Scientist: The target is a type II toxin-antitoxin system RelE/ParE family toxin from unclassified Candidatus Micrarchaeota: MYGIEFDSAWDRYFEKLAPDIQKRIWKKILRIKDGLPGRHLHYGIDYFVEEVGQYRVCYKSFEVKKVRRLYFVGDHKEYEKWMRGL

The starting binder is a nanobody, numbered sequentially along its chain: EVQLVESGGGLVQAGGFLRLSCELRGSTSSSYNMAWFRQAPGKEREFVAGMDSSPYYAEFVKGRFTISRDNAKSTVYLQMSSLKPEDTAIYFCARGIKGGGLTSPEDVQYWGRGTQVTVSS

Modelled complex:
């Protein structure tokens, strides 16, 4: 099991989601907490990404501390914009 | 940044009253599910009372506590009455996702730092 943290910017993205979408995202977050094997973003970027329908959840996994920190959630357009700002 | 700021804890005699307050800061929505949990020494954190569109309570409350909300101040209150020594615990304010009940610690997205309530016999 991992500790779950939320980046200071997380709620800016999460807050605009409708309640039913928030519920689906939250279920995925619980799986991330349980140690869901993550897929790395390309090109040496230290983020993992999970898909929930059209939405993407991005997090970092800190194995020594056993913490996963969530940074972003959004649809694929917002995700591509977020990635470009990395 | 989302923050939960608790106040109102303290020492009170059995049969007494306390009012806990929790201000939600850094959020633009009052539709989030807010709740109070408590943790006594050596015990797991347990649900006490919650507020979505209406209040809901753990069975052990038995009408002794009342949760209320002031949306203009983004603040949730827990009015505690008929306090017993077994109510002694750290009380935590919690925010969950929008909609649905918040009764399990694993569904809490943000925790407050907690406020100590001590009920002497």
């Amino acid at each position: 099991m991992y500790g779950i943290e939320f980046d200071s910017a997380w709620d800016r993205y999460f807050e605009k989601l409708a309640p039913d979408i928030q519920k689906r995202i939250w279920k995925k977050i619980l799986r991330i907490k349980d140690g869901l094997p993550g897929r790395h973003l390309h090109y040496g970027i230290d983020y993992f990404v999970e898909e929930v329908g059209q939405y993407r959840v991005c997090y970092k996994s800190f194995e020594v501390k056993k913490v996963r920190r969530l940074y972003f959630v959004g649809d694929h357009k917002e995700y591509e914009k977020w990635m470009r700002g990395l | 940044e989302v923050q939960l700021v608790e106040s109102g804890g303290g020492l009170v005699q059995a049969g007494g009253f306390l009012r806990l307050s929790c201000e939600l800061r850094g959020s633009t929505s009052s539709s989030y599910n807010m709740a109070w949990f408590r943790q006594a020494p050596g015990k797991e954190r347990e649900f006490v009372a919650g507020m979505d569109s209406s209040p809901y309570y753990a069975e052990f409350v038995k009408g002794r506590f009342t949760i209320s909300r002031d949306n203009a101040k983004s603040t949730v209150y827990l009015q505690m009455s008929s306090l017993k020594p077994e109510d002694t615990a750290i009380y935590f304010c919690a925010r969950g996702i929008k909609g649905g009940g918040l009764t399990s610690p694993e569904d809490v997205q943000y925790w407050g730092r907690g406020t100590q309530v001590t009920v002497s016999s």

Colleague: The structures and effects we discuss are predictions from a structural model, plausible but not verified by measurement.

Scientist: In the binder's CDR3, Ile97 rests against target Phe14, Gln22, Lys23 and Trp26, while Lys98 touches Pro19 and hydrogen-bonds to Glu15 and Gln22. What does Ile97Tyr + Lys98Trp do?

Colleague: Predicted affinity falls sharply, and no reliable pose emerges. Adjacent bulky rings may crowd this helical surface, though either mutation could be responsible.

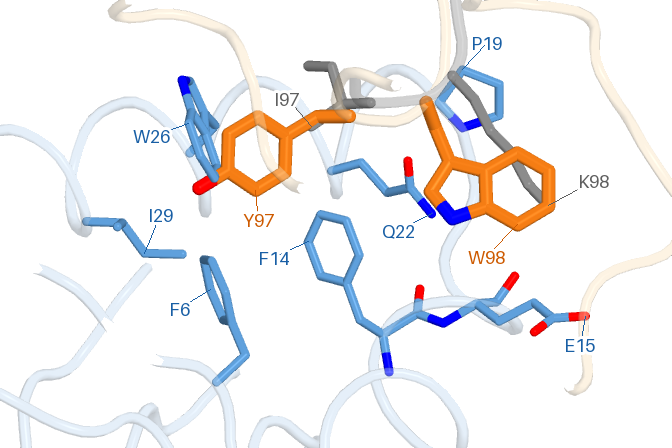
Ile97Tyr + Lys98Trp overlaid on the earlier pose near target Phe14, Gln22 and Trp26, with old side chains gray, new ones orange and target residues blue. Each close-up shows one of several predicted models, with close polar atoms joined by dashes; some don't hold up in repeat predictions, and the text doesn't count them.

Scientist: Ser27 and Ser29 in the binder's CDR1 only graze target Glu15. How about Ser27Asp + Ser29Arg?

Colleague: That is predicted to weaken binding greatly, leaving the binder's placement uncertain. Aspartate might be repelled by the acidic patch, or arginine might be too long for it.

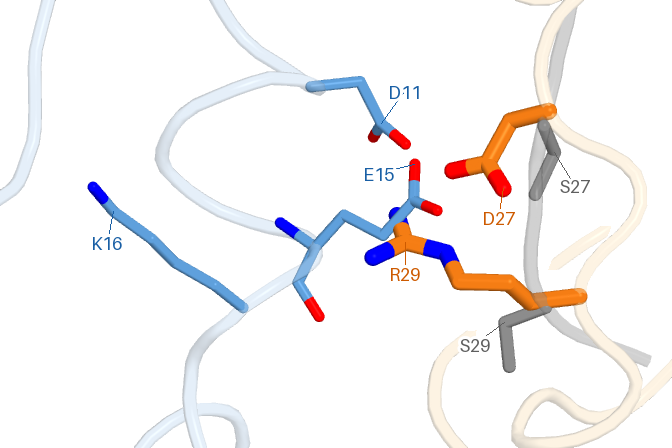
Ser27Asp + Ser29Arg overlaid near target Asp11, Glu15 and Lys16.

Scientist: Binder Tyr32 lies against target Glu15, and binder Glu106 brushes Trp26 and Leu30. What happens with Tyr32Trp + Glu106Tyr?

Colleague: Predicted affinity decreases steeply, with no dependable pose. Both side chains grow, so crowding is a possible cause.

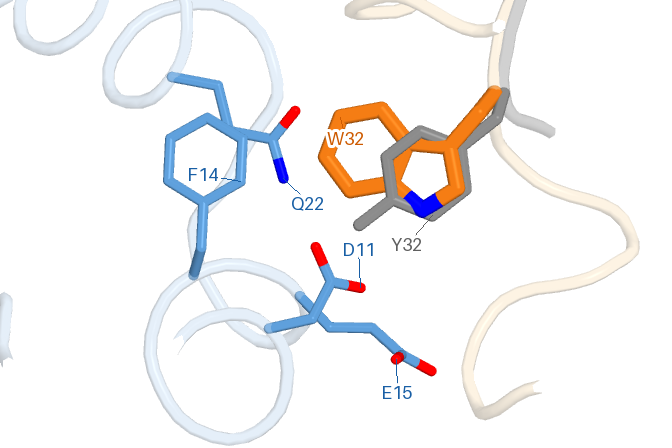
Tyr32Trp overlaid near target Asp11, Phe14 and Glu15.

Scientist: Take Ser29Asn + Gln109His. Ser29 skims target Glu15, and Gln109, in CDR3, sits against target Phe6, Phe14 and Trp26.

Colleague: Predicted affinity falls, and the pose is unresolved. A rigid, polar histidine may fit those aromatic rings less well than flexible glutamine, but Asn29 could also contribute.

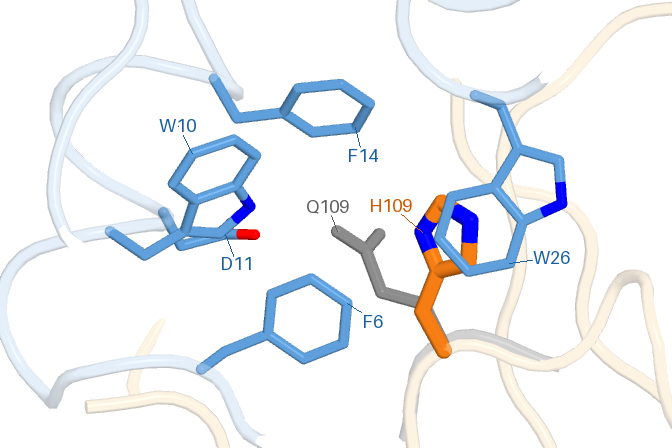
Gln109His overlaid near target Phe6, Phe14 and Trp26.

Scientist: What about Tyr32Phe + Gln109Leu + Tyr110Leu? Tyr32 touches target Glu15, Gln109 meets that aromatic cluster, and Tyr110 contacts Phe6 and hydrogen-bonds to Asp11.

Colleague: Predicted affinity increases, making this the current lead. The binder shifts: Phe32 meets target Asp11, Phe14 and Trp26, Leu109 reaches Phe6, Trp26, Ile29 and Leu30, and Leu110 keeps Phe6. Binder Val2 gains a backbone-to-backbone hydrogen bond with target Phe6, although binder Thr28 and Lys98 lose their bonds to Glu15. Covering a hydrophobic surface with nonpolar side chains probably outweighs those losses, but no single mutation can take the credit.

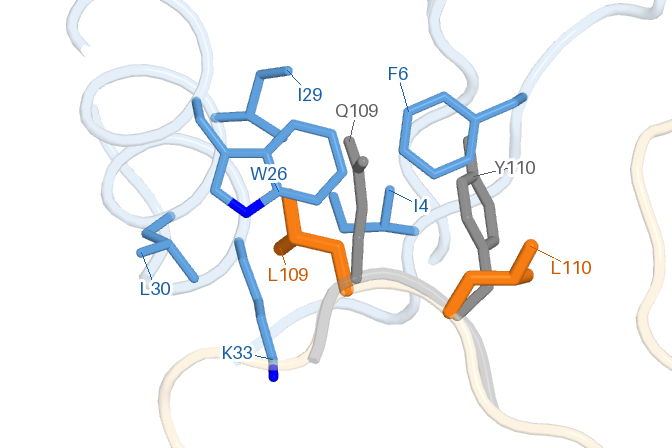
Gln109Leu + Tyr110Leu near target Phe6, Trp26, Ile29 and Leu30, with the old binder overlaid on the new pose.

Scientist: Next is Phe32Tyr + Ile97His + Leu109Gln. Phe32, Ile97 and Leu109 all touch target Trp26, with Ile97 also against Gln22 and Lys23.

Colleague: Predicted affinity drops a long way, and no convincing pose remains. Each mutation adds polarity around Trp26, plausibly spoiling the hydrophobic contact.

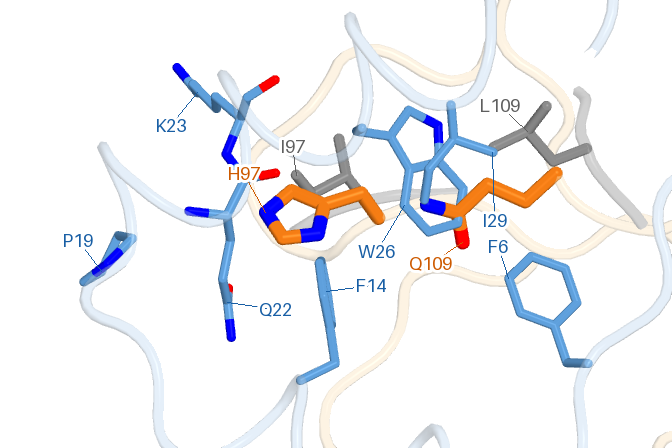
Ile97His + Leu109Gln overlaid near target Phe6, Lys23 and Trp26.

Scientist: Binder Gly101 has no lasting target contact, while Leu109 covers target Phe6, Trp26, Ile29 and Leu30. How does Gly101Ser + Leu109Met fare?

Colleague: It is predicted to strengthen binding and becomes the current lead. Met109 settles against target Phe14 and Trp26, and binder Ser31 gains a hydrogen bond to Glu15, while binder Phe32 leaves Trp26. Flexible, unbranched methionine may mould better to the rings. Ser101 makes no lasting contact, but could influence the loop's shape.

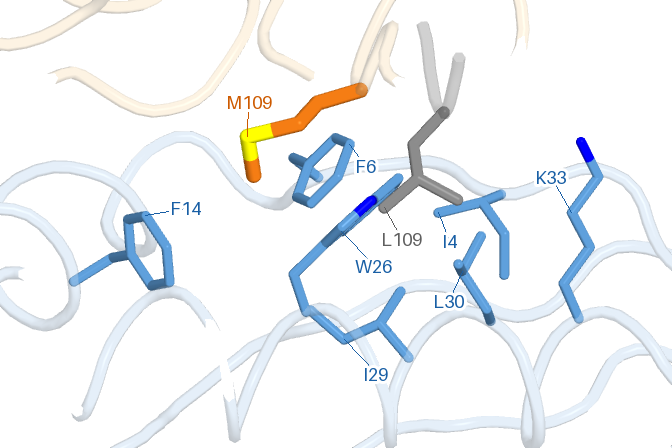
Leu109Met near target Phe6, Phe14 and Trp26.

Scientist: And Ser31Gly + Asp107Glu? Ser31 makes that bond to target Glu15, and Asp107 hardly reaches Trp26.

Colleague: Predicted affinity is essentially unchanged, so the current lead stays. Gly31 only brushes Glu15, and Glu107 has no persistent contact. The serine's hydrogen bond seems dispensable, perhaps because water can replace it.

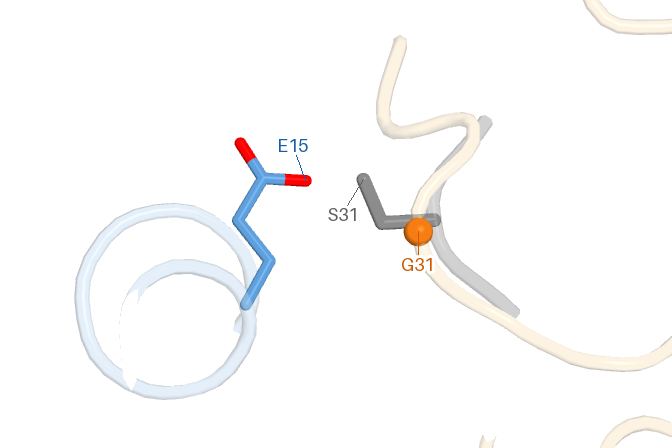
Ser31Gly beside target Glu15.

Scientist: Binder Ser27 now hydrogen-bonds to target Asp11, and Phe32 lies against Asp11 and Phe14. What comes of Ser27Asn + Phe32Arg?

Colleague: A large fall in predicted affinity, without a trustworthy pose. Arginine could in principle pair with Asp11, but losing the ring beside Phe14 or enlarging residue 27 may cost more.

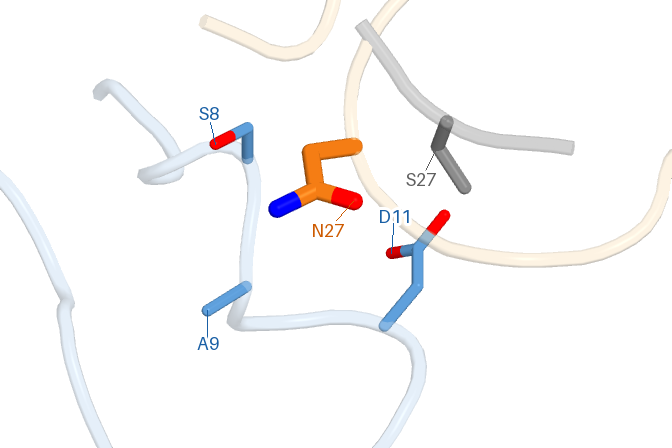
Ser27Asn overlaid near target Ser8, Ala9 and Asp11.

Scientist: Consider Ser31Asn + Ile97Tyr. Ser31 bonds to target Glu15, and Ile97 contacts Phe14, Gln22, Lys23 and Trp26.

Colleague: Predicted affinity rises, and this becomes the current lead. Asn31 touches Glu15 without the hydrogen bond, and Tyr97 keeps isoleucine's partners. Binder Lys98 and Glu106 gain backbone hydrogen bonds to target Gln22 and Trp26 respectively, and Met109 adds Phe6. Tyrosine's broad ring may fill the site better, though Asn31 could share the credit. Its earlier loss may therefore reflect Trp98 or the different surrounding sequence.

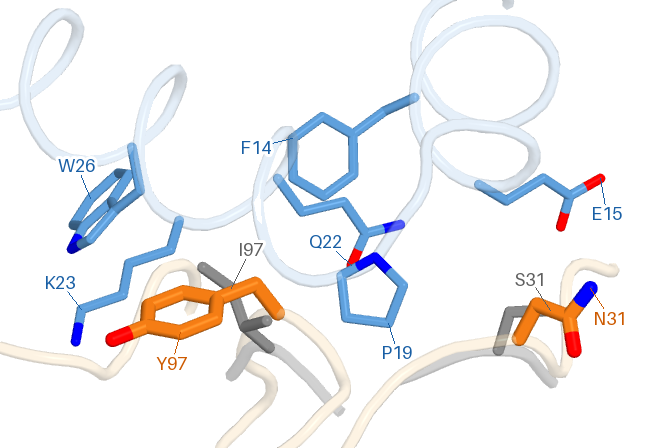
Ser31Asn + Ile97Tyr near target Phe14, Glu15, Lys23 and Trp26.

Scientist: What of Ser27Tyr + Glu106Trp + Val108Tyr? Ser27 bonds to target Asp11, Glu106 bonds through its backbone to Trp26, and Val108 grazes Trp26.

Colleague: The combination is predicted to weaken binding severely, and the pose is uncertain. These large rings may not fit, and Ser27's bond is probably sacrificed.

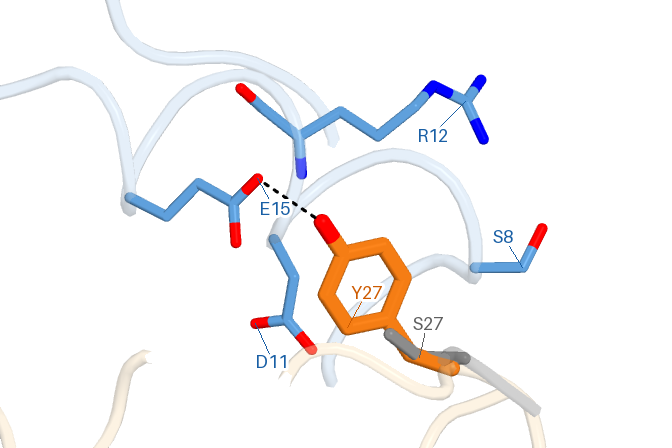
Ser27Tyr near target Ser8, Asp11 and Arg12.

Scientist: Binder Ser30 and Asp107 lightly touch target Glu15 and Trp26 respectively, while Tyr97 spans Phe14, Gln22, Lys23 and Trp26. What does Ser30Ile + Tyr97Phe + Asp107Asn give?

Colleague: Predicted affinity decreases greatly, with no reliable pose. The former contacts don't explain so large a loss, and it cannot be pinned on tyrosine's missing hydroxyl.

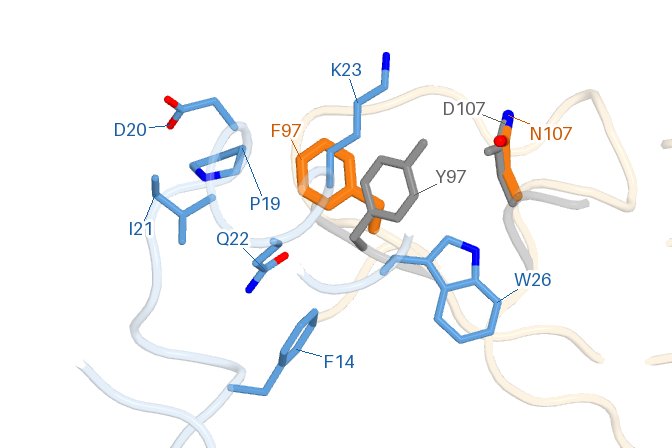
Tyr97Phe + Asp107Asn overlaid near target Gln22, Lys23 and Trp26.

Scientist: Ser53, in the binder's CDR2, has no regular target contact, and Leu110 now just skims target Phe6. How about Ser53Lys + Leu110Tyr?

Colleague: Predicted affinity holds about level, and the current lead is kept. Lys53 finds no lasting partner, while Tyr110 rests on Phe6. The pose shifts, costing binder Val2 its backbone bond to Phe6 but restoring binder Lys98's bond to the Glu15 backbone. These exchanges may roughly cancel.

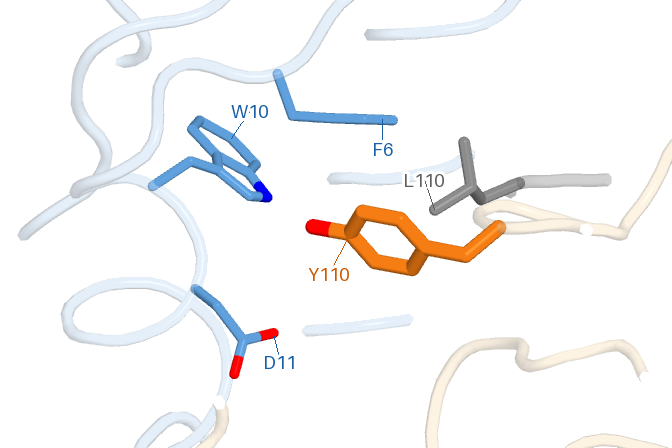
Leu110Tyr near target Phe6, Trp10 and Asp11.

Scientist: Then Gly26Gln + Ser29Lys + Gly99Met? The glycines brush target Ser8 and Pro19 respectively, while Ser29 now touches Asp11 and hydrogen-bonds to Glu15.

Colleague: Predicted affinity falls steeply, and no clear pose emerges. Despite its complementary charge, lysine may not fit where serine does, and replacing the glycines could strain both loops.

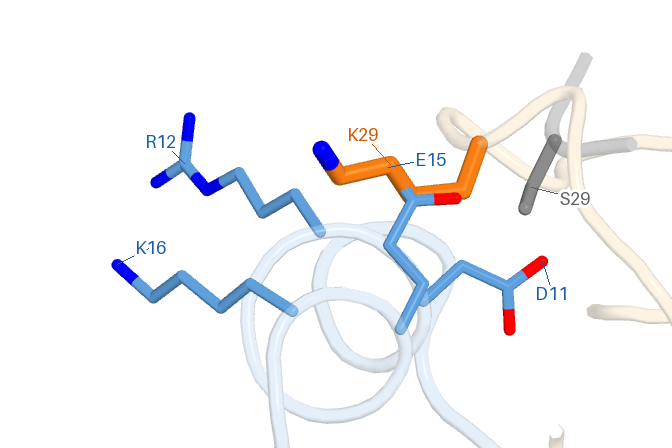
Ser29Lys overlaid near target Asp11, Arg12 and Glu15.

Scientist: Binder Asn31 touches target Glu15, Phe32 meets Asp11 and Phe14, and Lys98 contacts Pro19 and bonds through its backbone to Gln22. What follows from Asn31Ser + Phe32Tyr + Lys98Pro?

Colleague: It is predicted to weaken binding considerably, leaving the pose in doubt. Proline lacks a backbone NH and restricts the loop, which could disrupt the Gln22 bond, although both CDR1 reversions may also matter.

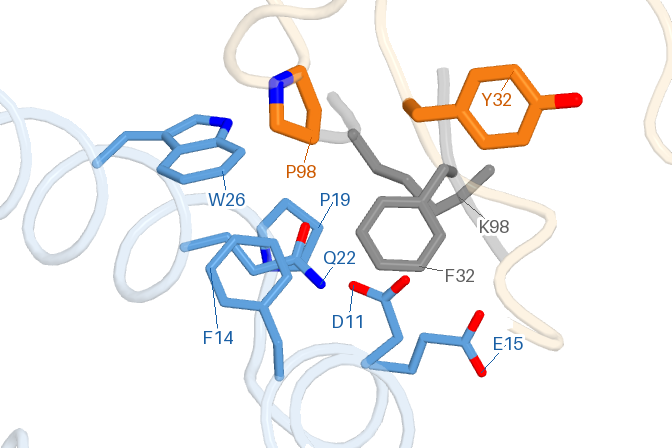
Phe32Tyr + Lys98Pro near target Phe14, Pro19 and Gln22.

Scientist: What about Tyr97Pro + Lys98Phe + Gly99Phe? Tyr97 covers target Phe14, Gln22, Lys23 and Trp26, Lys98 holds Pro19 and Gln22, and Gly99 skims Pro19.

Colleague: Predicted affinity decreases sharply. Pro97 keeps Phe14 and Trp26, Phe98 touches Phe14, Glu15 and Gln22, and Phe99 reaches Pro19, Gln22, Lys23 and Trp26. However, the Gln22 hydrogen bond goes, and binder Phe32 leaves Asp11 and Phe14. The new rings apparently displace useful contacts.

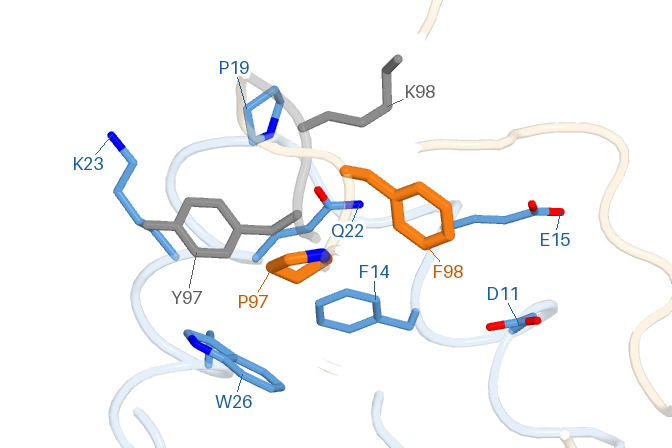
Tyr97Pro + Lys98Phe near target Phe14, Gln22 and Trp26.

Scientist: Ser29 sits against target Asp11 and bonds to Glu15, and Asp107 grazes Trp26. How does Ser29Thr + Asp107Asn do?

Colleague: Predicted affinity falls heavily. Thr29 has no lasting target contact, while Asn107 still grazes Trp26. Binder Glu106 loses its Trp26 bond and Met109 leaves Phe14, though Leu110 gains contact with Phe6. Threonine's extra methyl may unseat CDR1, but Asn107, present in an earlier loss too, is also suspect.

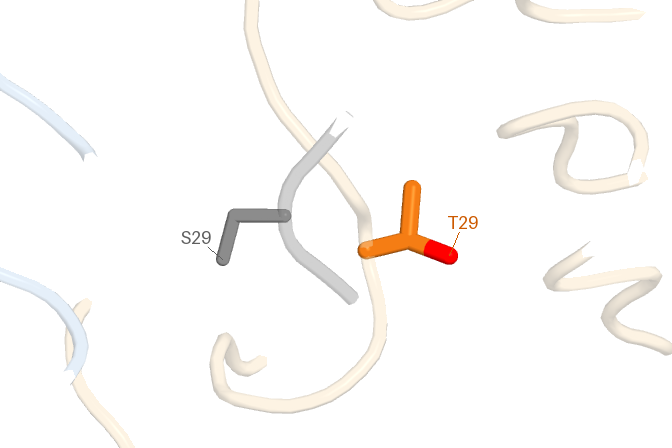
Ser29Thr, with the old binder overlaid on the new pose and no target residue close enough to draw.

Scientist: And Ser29Arg + Ser30Gln + Tyr97Val? Ser29 engages target Asp11 and Glu15, Ser30 brushes Glu15, and Tyr97 lies across Phe14, Gln22, Lys23 and Trp26.

Colleague: Predicted affinity drops far below the current lead's, with no dependable pose. Longer side chains may crowd CDR1, while valine probably underfills tyrosine's site.

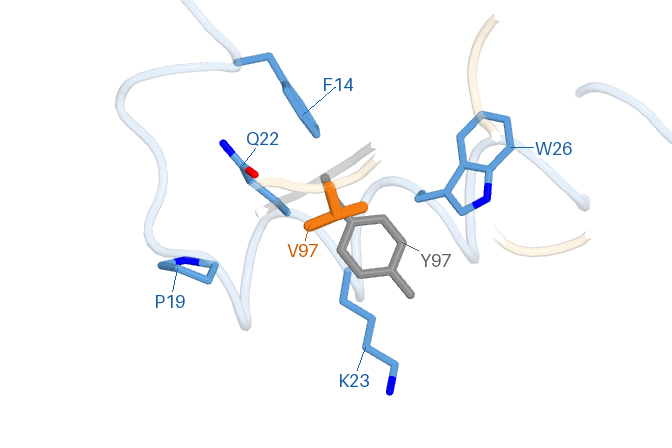
Tyr97Val overlaid near target Phe14, Gln22, Lys23 and Trp26.

Scientist: Which design is best overall?

Colleague: The current lead, carrying Ser31Asn + Tyr32Phe + Ile97Tyr + Gly101Ser + Gln109Met + Tyr110Leu. Its predicted affinity is far above the starting binder's, though its modelled interface is only moderately confident.

Its sequence is: EVQLVESGGGLVQAGGFLRLSCELRGSTSSNFNMAWFRQAPGKEREFVAGMDSSPYYAEFVKGRFTISRDNAKSTVYLQMSSLKPEDTAIYFCARGYKGGSLTSPEDVMLWGRGTQVTVSS

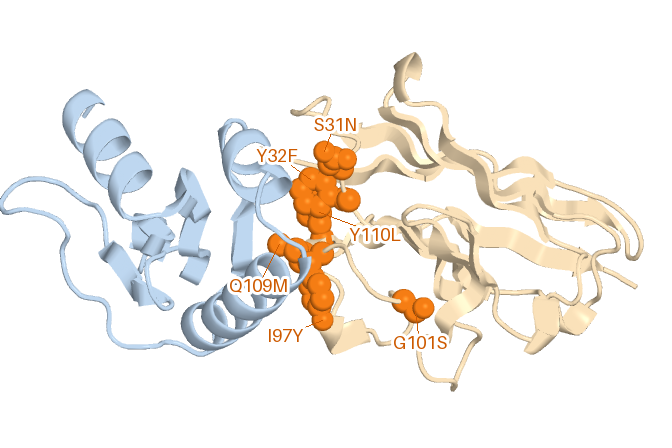
The final complex, with the target pale blue, the binder pale orange and the side chains that differ from the start as orange spheres.

Scientist: What does this target want from a binder?

Colleague: The predictions favor covering target Phe6, Phe14 and Trp26 with well-fitted, largely nonpolar side chains: phenylalanine at binder position 32, tyrosine at 97 and flexible methionine at 109. Position 110 appears to accept leucine or tyrosine.

At the target's acidic edge, they favor small hydrogen-bonding serines at binder positions 27 and 29, facing Asp11 and Glu15, and keeping binder Arg95, which forms a salt bridge with Asp11. Backbone hydrogen bonds from binder Val2, Lys98 and Glu106 to target Phe6, Gln22 and Trp26 complete the modelled interface.

They argue against enlarging Ser27 or Ser29, even with a positive charge, putting rings or proline at 98, placing bulky rings at 106, or making 32 and 109 more polar. Since every design combines mutations, these preferences remain inferences rather than isolated effects.